Target, Fe-S metabolism associated SufE from *Actinobacillus delphinicola*, numbered sequentially: MLKEKLQNATNWQERFRLLIQASKNLPIPSEQEREEMEEIHGCEARLWWQMEKNATGLQFKAYSEARIMNGILFLLLEELNGMPLSAIKTFSLDSFFEKNGILQNLSQTRRLGLKEIEKRLQQAEYC

Starting binder, a nanobody, also numbered sequentially along its chain and serving as the first reference: QVQLVESGGGLVQAGGSLRLSCAASGIISSITYYAWYRQDPGKQRALVARIKSSGSTDYDDSVKGRFTISRDNAKNTVHLQMNSLKPEDTAVYYCNAWSLPYNRNYWGQGTQVTVSS

Structure prediction before any mutation:
């Protein structure tokens, strides 16, 4: 849904608007839920990440204090959840964000946070 | 928030076919993926097939080439076409939906599929 809208958009201003609107649909974790999540450091805004194994497979959760990052996280989680483990381990964030017209407009600090997420995806078998 | 109702199960001879249907209602625009699970007596539910809102699909190895998951957005239904059925395909089949915005799984009541030799 969001992915299709982003791919049909013609400029960054439209994509930015779509991402900000999508950020409103990302679940906000409670303080107790954040205690169970990993905080990823080195980002300008705080960023939380979690991978869980449950009866329906792998489930990913993420949250940031920055609205535009929450739109990017919503896009990412919409893609990752429901993927088989083998696809998750080989998932390329750069390729994905390029296809969605986002990569060229990511700040360095946002790229660092997303790179940390990519490392955790590659290590899913260990958890 | 979301209700799922399965239909199409029943008794069929080995080598035969069945088409399971799942009607979804409620706040279905938020659904990230639909799936079919099976449950054998005394076991946990196991994934059979999954279809994302993008249309991409994923299958358990035991059903690849025999089962096809599809969705009809106009009717808000999800289907599992089950071909070349084997006795080991006998199970209760459940429709499942997952919503990222609500962080919730929804389940149907299940439909029995029995494949006789």

No binding experiment stands behind this note; the structures and the effects described are all computed by a predictive model.

## Variant 1: Pro101→Arg/Asn103→Phe

Both replacements fall in CDR3 of the binder. In the reference, Pro101 packs against target residues Asn25 and Phe74, while Asn103 only grazes Pro27, Gln59 and Lys61. Against the reference, Pro101→Arg/Asn103→Phe is predicted to leave the nanobody a far better binder, and both replacements are carried forward. Arg101 keeps the contact with Asn25 but gives up Phe74. Phe103 now lies against Glu52, Gln59, Phe60 and Lys61 of the target. Elsewhere, binder Thr32 gains a hydrogen bond to Glu78, and Lys52 gains hydrogen bonds to the backbone of Glu78 and Asn81. The large aromatic surface at 103 probably contributes, although the pair is not separated here.

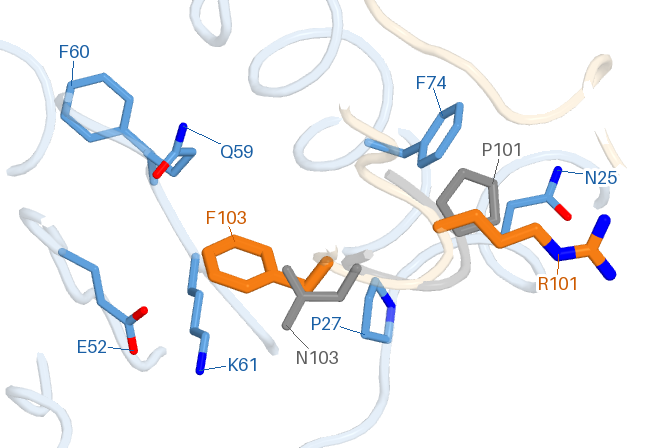
Close-up of Asn103→Phe and Pro101→Arg, with the old side chains gray, the new ones orange and target residues Asn25, Pro27, Glu52, Gln59, Phe60, Lys61 and Phe74 blue. Here and below, any dashes link polar atoms that lie close in one sampled model; a bond that most other predictions lack is treated as absent in the text.

## Variant 2: Ser53→Val/Phe103→Arg

Ser53, in CDR2, makes slight contact with target Met1. Phe103 covers Glu52, Gln59, Phe60 and Lys61. As for Ser53→Val/Phe103→Arg, the nanobody is predicted to end up binding far worse, and the reference stands. Val53 settles more firmly on Met1, and Lys52 also packs on Glu79. Arg103, however, touches only Pro27 and Lys61, and the binder loses the Thr32 bond to Glu78 and the Tyr37 bond to the backbone of Thr56. A likely factor is repulsion between Arg103 and the like-charged Lys61 of the target.

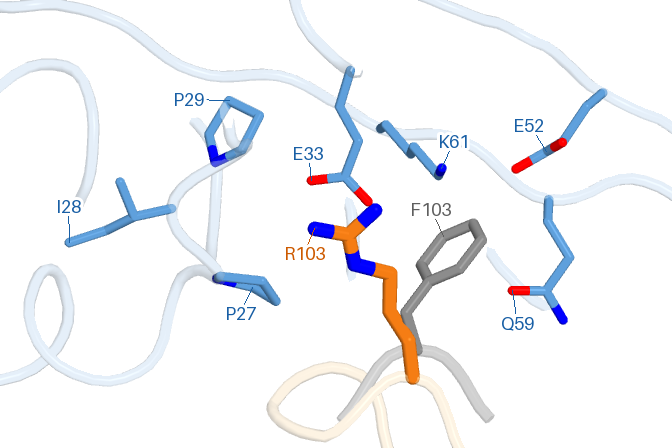
Close-up of Phe103→Arg with target residues Pro27, Ile28, Pro29, Glu33, Glu52, Gln59 and Lys61.

## Variant 3: Arg50→Gly/Asp58→Glu

These two CDR2 positions sit near one end of the interface. The Arg50 side chain hydrogen bonds to the backbone of target Gly82 and packs on that residue; Asp58 rests on Pro84. In the modelled complex, the target is bound by the Arg50→Gly/Asp58→Glu variant, which is expected to associate much less readily than the reference. The reference is kept. The model gives no reliable placement for this variant, so new contacts cannot be read. Glycine has no side chain with which to replace the arginine's contacts, which may explain part of the loss; the share due to Glu58 is unknown.

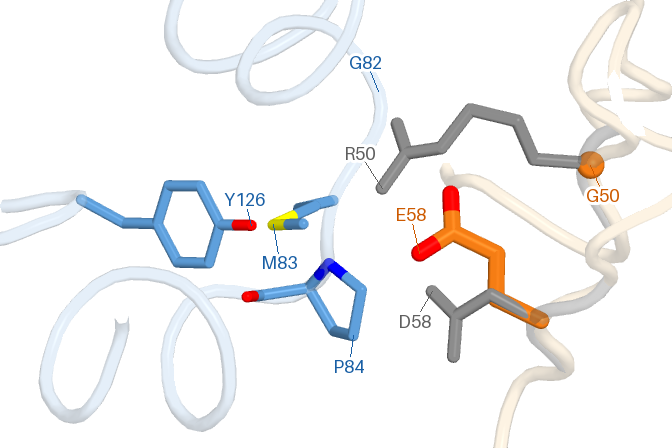
Close-up of Arg50→Gly and Asp58→Glu, the variant laid onto the reference pose, with target residues Gly82, Met83, Pro84 and Tyr126.

## Variant 4: Asp58→Gly/Asn105→Asp

Asp58 again starts out packed on target Pro84. Asn105, in CDR3, hydrogen bonds to Thr56 and packs against it. In terms of binding the target, Asp58→Gly/Asn105→Asp presumably makes the nanobody far inferior to the reference, which is retained. The interface is not predicted with confidence. At 105, a negative charge takes the place of a neutral amide, and this may disturb the contact with Thr56, but the effect of Gly58 cannot be separated from it.

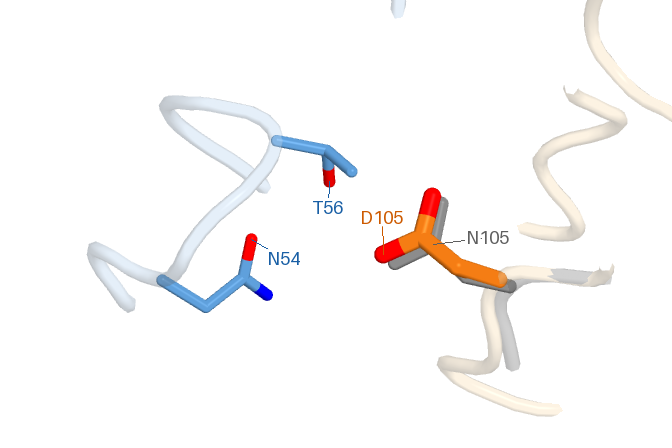
Close-up of Asn105→Asp, the variant laid onto the reference pose, with target residues Asn54 and Thr56.

## Variant 5: Thr32→Asn/Phe103→Ser

Thr32, in CDR1, hydrogen bonds to target Glu78 and packs on it, while Phe103 lies across Glu52, Gln59, Phe60 and Lys61. Binding-wise, the Thr32→Asn/Phe103→Ser variant is predicted to be severely impaired, and neither replacement is adopted. Asn32 preserves the hydrogen bond to Glu78 but not the packing. Ser103 reaches no more than the edge of Pro27. Trp98 gains a hydrogen bond to Gln59, whereas Lys52 loses the one to the backbone of Asn81. Serine is probably too small and polar to cover the surface that phenylalanine covered.

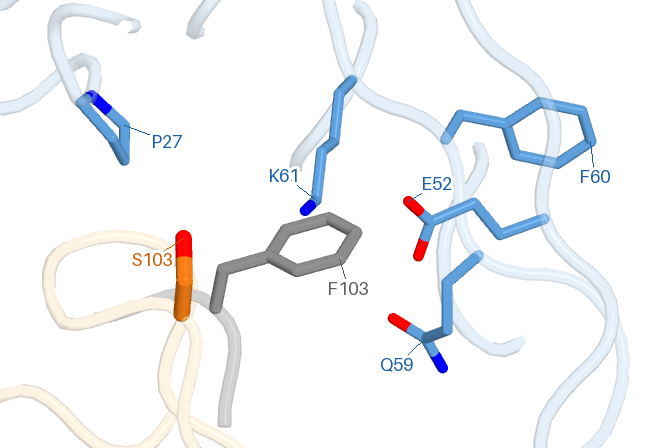
Close-up of Phe103→Ser with target residues Pro27, Glu52, Gln59, Phe60 and Lys61.

## Variant 6: Ser29→Asp/Ser53→Thr

Ser29, in CDR1, has no lasting contact with the target, and Ser53 merely brushes Met1. Summary for Ser29→Asp/Ser53→Thr: a predicted improvement, so both replacements enter the reference. The contacts hardly change. Asp29 still has no steady partner, and Thr53 stays at the margin of Met1. The interface therefore does not explain the gain, nor does it show which replacement matters.

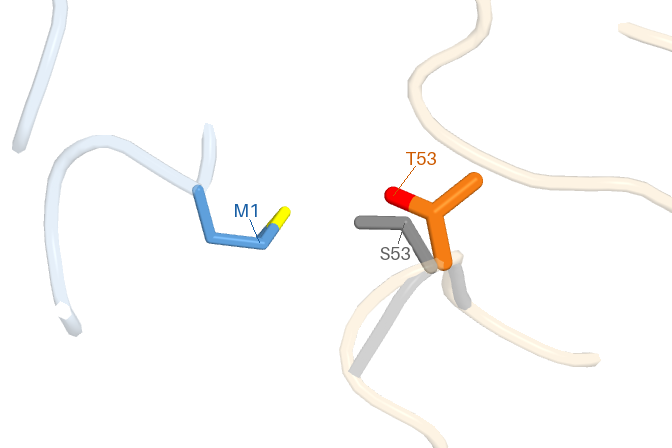
Close-up of Ser53→Thr with target residue Met1.

## Variant 7: Lys52→His/Asn105→Gln

The Lys52 side chain, in CDR2, hydrogen bonds to the backbone of target Glu78, Glu79 and Asn81. Asn105 hydrogen bonds to Thr56. Against the reference, Lys52→His/Asn105→Gln is predicted to leave the nanobody a much poorer binder; the reference is unchanged. No dependable pose emerges. Histidine is shorter than lysine and mostly uncharged at neutral pH, so it may fail to replace those backbone bonds. The longer amide at 105 could also contribute.

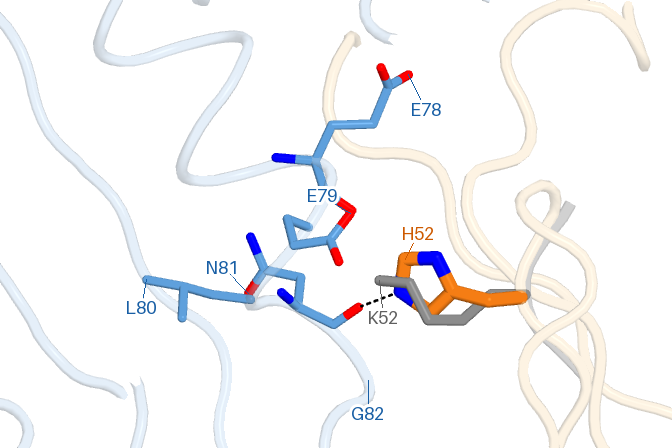
Close-up of Lys52→His with target residues Glu78, Glu79, Leu80, Asn81 and Gly82.

## Variant 8: Arg50→Leu/Leu100→Trp

Arg50 bonds to the backbone of target Gly82 and packs there. Leu100, in CDR3, sits against Phe74, Leu77 and Glu78. As for Arg50→Leu/Leu100→Trp, the nanobody is predicted to end up binding far worse, and the earlier residues remain. The modelled interface is too uncertain to describe. Leucine's side chain cannot hydrogen bond, which is a plausible cost at 50; the much bulkier tryptophan at 100 may add its own.

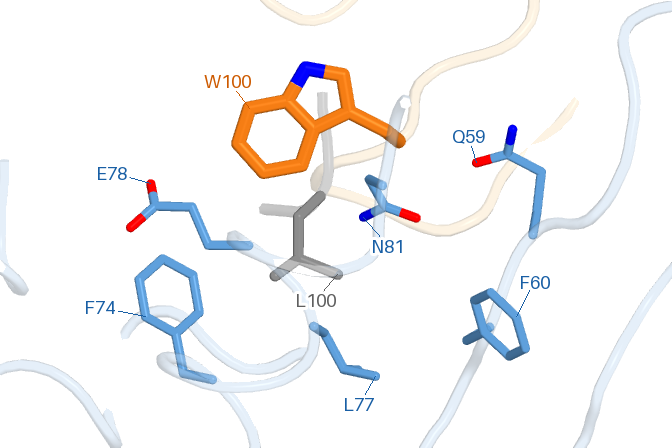
Close-up of Leu100→Trp with target residues Gln59, Phe60, Phe74, Leu77, Glu78 and Asn81.

## Variant 9: Thr53→Asp/Phe103→Ile

Thr53 lightly touches target Met1, and Phe103 packs on Glu52, Gln59, Phe60 and Lys61. In the model, the target is bound by the Thr53→Asp/Phe103→Ile variant, which is expected to associate far less readily than the reference. Nothing is carried forward, and the pose is unreliable. Isoleucine is hydrophobic but smaller than phenylalanine and not aromatic, so it may cover this patch poorly. The new charge at 53 remains a second possible cause.

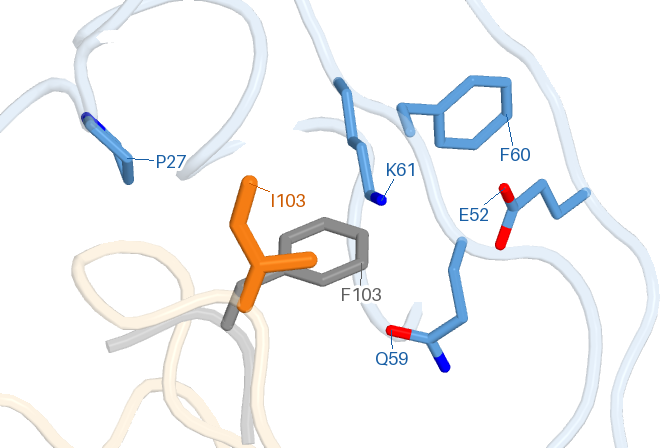
Close-up of Phe103→Ile with target residues Pro27, Glu52, Gln59, Phe60 and Lys61.

## Variant 10: Asp58→Thr/Trp98→Phe

Asp58 packs on target Pro84; Trp98, in CDR3, packs on Gln59 and Asn81. In terms of binding the target, Asp58→Thr/Trp98→Phe presumably makes the nanobody superior to the reference, and the pair is carried forward. Thr58 has only light contact with Gly82 and Pro84. Phe98 still packs on both of tryptophan's partners. Arg50 gains a hydrogen bond to the backbone of Thr56, and the Asn105 hydrogen bond moves from Thr56 to Gln59. Phenylalanine probably suits 98 because it remains aromatic, though the gain belongs to the pair.

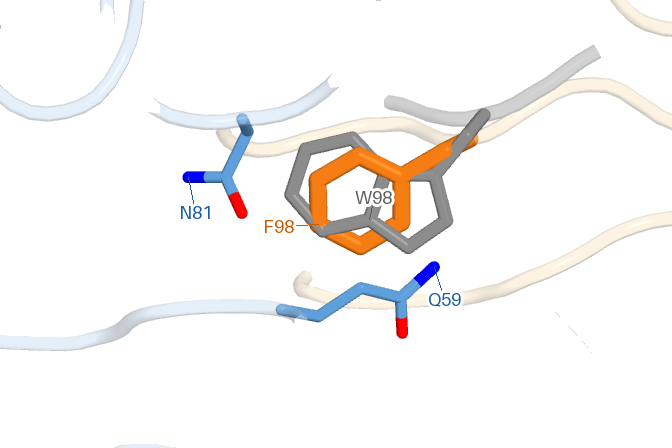
Close-up of Trp98→Phe with target residues Gln59 and Asn81.

## Variant 11: Thr32→Ser/Tyr33→His

Both positions are in CDR1. Thr32 packs on target Glu78, while Tyr33 hydrogen bonds to Gln59 and packs on Asn81 and Gly82. Binding-wise, the Thr32→Ser/Tyr33→His variant is predicted to be badly impaired, and the reference stays. Ser32 forms a hydrogen bond to Glu78. His33 loses the bond to Gln59 and only skims Asn81 and Gly82, and Lys52 drops its bond to the backbone of Asn81. The smaller ring of histidine probably covers less of the target than tyrosine does.

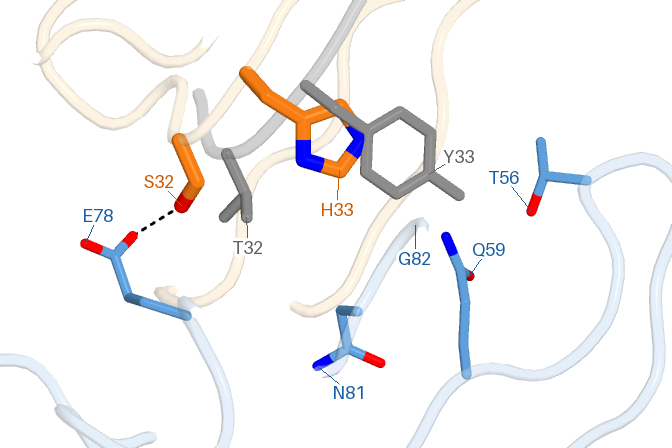
Close-up of Tyr33→His and Thr32→Ser with target residues Thr56, Gln59, Glu78, Asn81 and Gly82.

## Variant 12: Ser54→Ile/Phe98→Ala

Ser54, in CDR2, lies at the fringe of target Met1; Phe98 packs on Gln59 and Asn81. Summary for Ser54→Ile/Phe98→Ala: a large predicted setback, with no change to the reference. The variant has no trustworthy pose. Alanine is probably too small to fill the place of the aromatic ring, although Ile54 is not cleared of blame.

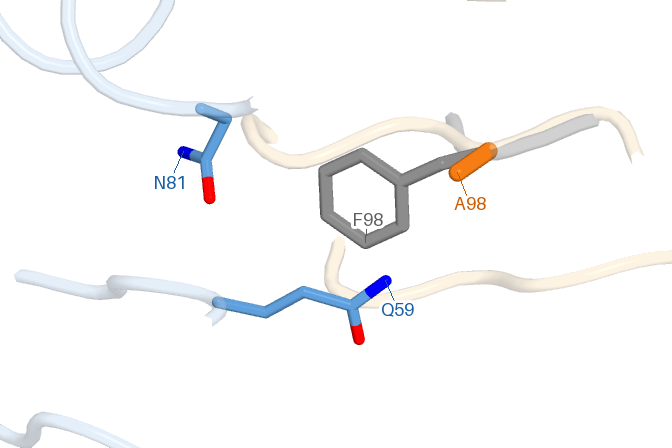
Close-up of Phe98→Ala, the variant laid onto the reference pose, with target residues Gln59 and Asn81.

## Variant 13: Thr53→Val/Arg101→Gln

Thr53 grazes target Met1, and Arg101 both hydrogen bonds to Asn25 and packs on it. Against the reference, Thr53→Val/Arg101→Gln is predicted to leave the nanobody an essentially unchanged binder, and the replacements are not carried forward. Val53 touches Met1 as lightly as before. Gln101 still packs on Asn25 but without the hydrogen bond. That bond may therefore add little, unless Val53 offsets its loss.

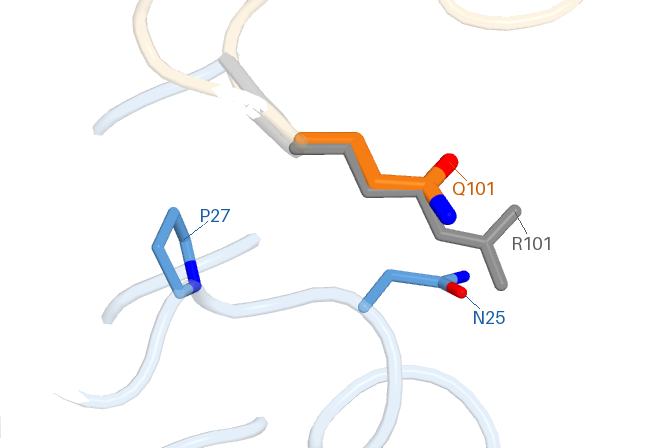
Close-up of Arg101→Gln with target residues Asn25 and Pro27.

## Variant 14: Thr32→Tyr/Phe103→Tyr

Thr32 packs on target Glu78, and Phe103 on Glu52, Gln59, Phe60 and Lys61. As for Thr32→Tyr/Phe103→Tyr, the nanobody is predicted to end up binding far worse, so the reference is kept. Its placement on the target is not resolved with confidence. Tyrosine is much larger than threonine at 32 and adds a polar hydroxyl at 103; either could be at fault.

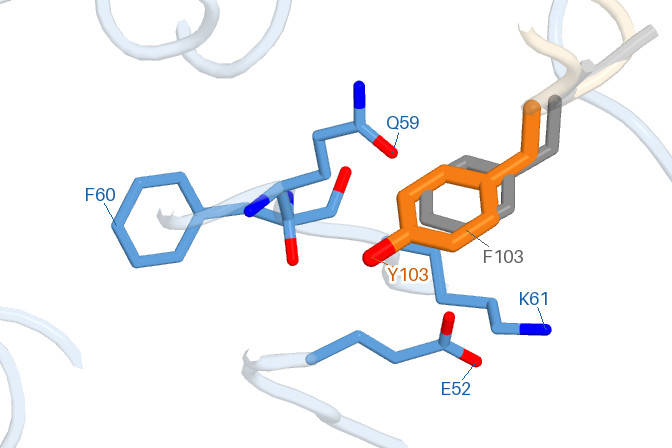
Close-up of Phe103→Tyr, the variant laid onto the reference pose, with target residues Glu52, Gln59, Phe60 and Lys61.

## Variant 15: Asn96→Phe/Phe98→Met

Asn96, in CDR3, comes into slight contact with target Thr56, and Phe98 packs on Gln59 and Asn81. In the model, the target is bound by the Asn96→Phe/Phe98→Met variant, which is expected to associate much less readily than the reference. Neither replacement is retained, and the contacts cannot be assigned. Methionine is hydrophobic but lacks an aromatic ring, a possible weakness at 98; the added bulk at 96 may also interfere.

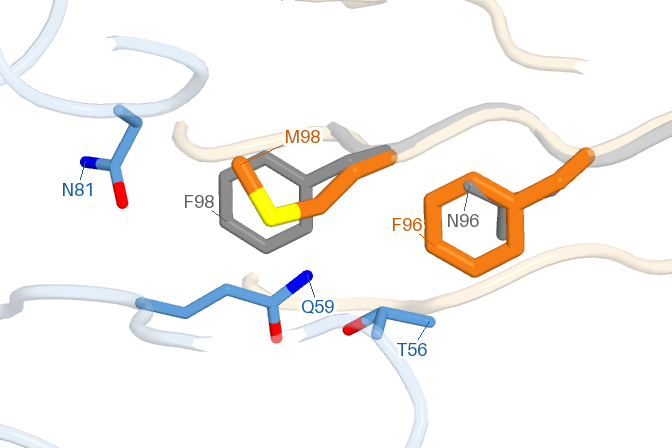
Close-up of Phe98→Met and Asn96→Phe, the variant laid onto the reference pose, with target residues Thr56, Gln59 and Asn81.

## Variant 16: Lys52→Asp/Ser54→Thr

The Lys52 side chain bonds to the backbone of target Glu78, Glu79 and Asn81 and packs on Gly82. Ser54 has marginal contact with Met1. In terms of binding the target, Lys52→Asp/Ser54→Thr presumably makes the nanobody far inferior to the reference, which again stands. No confident interface is predicted. Aspartate reverses the charge at 52 close to target Glu78 and Glu79, so repulsion is a plausible cause.

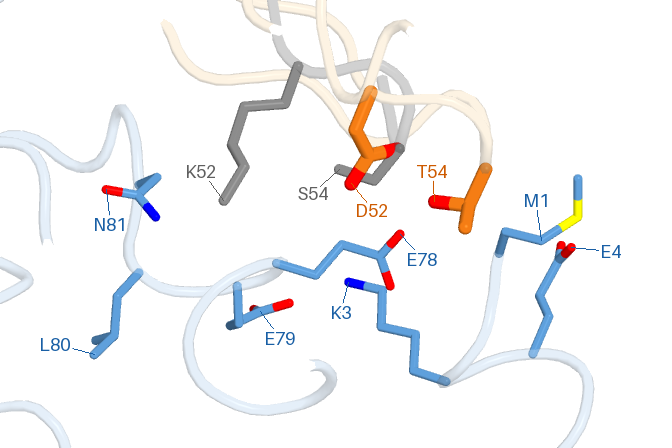
Close-up of Lys52→Asp and Ser54→Thr with target residues Met1, Lys3, Glu4, Glu78, Glu79, Leu80 and Asn81.

## What this target favors in a binder

The best design overall is the variant 10 sequence, which combines Ser29→Asp, Ser53→Thr, Asp58→Thr, Trp98→Phe, Pro101→Arg and Asn103→Phe and is predicted to bind far better than the starting nanobody: QVQLVESGGGLVQAGGSLRLSCAASGIIDSITYYAWYRQDPGKQRALVARIKTSGSTTYDDSVKGRFTISRDNAKNTVHLQMNSLKPEDTAVYYCNAFSLRYFRNYWGQGTQVTVSS

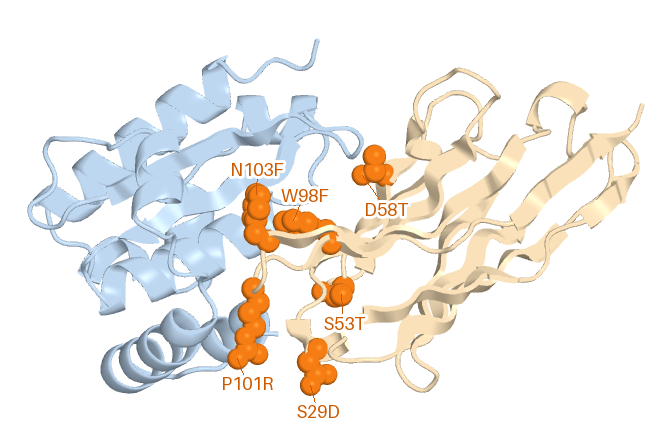
The whole final complex, with the target pale blue, the binder pale orange and the side chains that differ from the start shown as orange spheres.

The predictions favor an aromatic CDR3 contact at two binder positions. At 103, phenylalanine covers target Glu52, Gln59, Phe60 and Lys61; arginine, serine, isoleucine and even tyrosine all appear in much poorer variants. At 98, tryptophan and phenylalanine both serve against Gln59 and Asn81, whereas alanine and methionine accompany large losses. Leu100 fills the site formed by Phe74, Leu77 and Glu78, and the one larger residue tried there, tryptophan, fares badly.

Around these contacts, the predictions favor side chains that can hydrogen bond. Lys52 and Arg50 reach the target's backbone, and no substitute tried at either position holds up. Tyr33 and Asn105 also look worth keeping, as does Thr32 beside Glu78. Positions 53, 58 and 101 seem more tolerant: each accepts a replacement in at least one variant that matches or beats its reference.

The features to avoid are a positive charge at 103 near target Lys61, a negative charge at 52 near Glu78 and Glu79, and small residues where an aromatic ring does the packing. Every variant joins two replacements, so these single-position lessons remain inferences.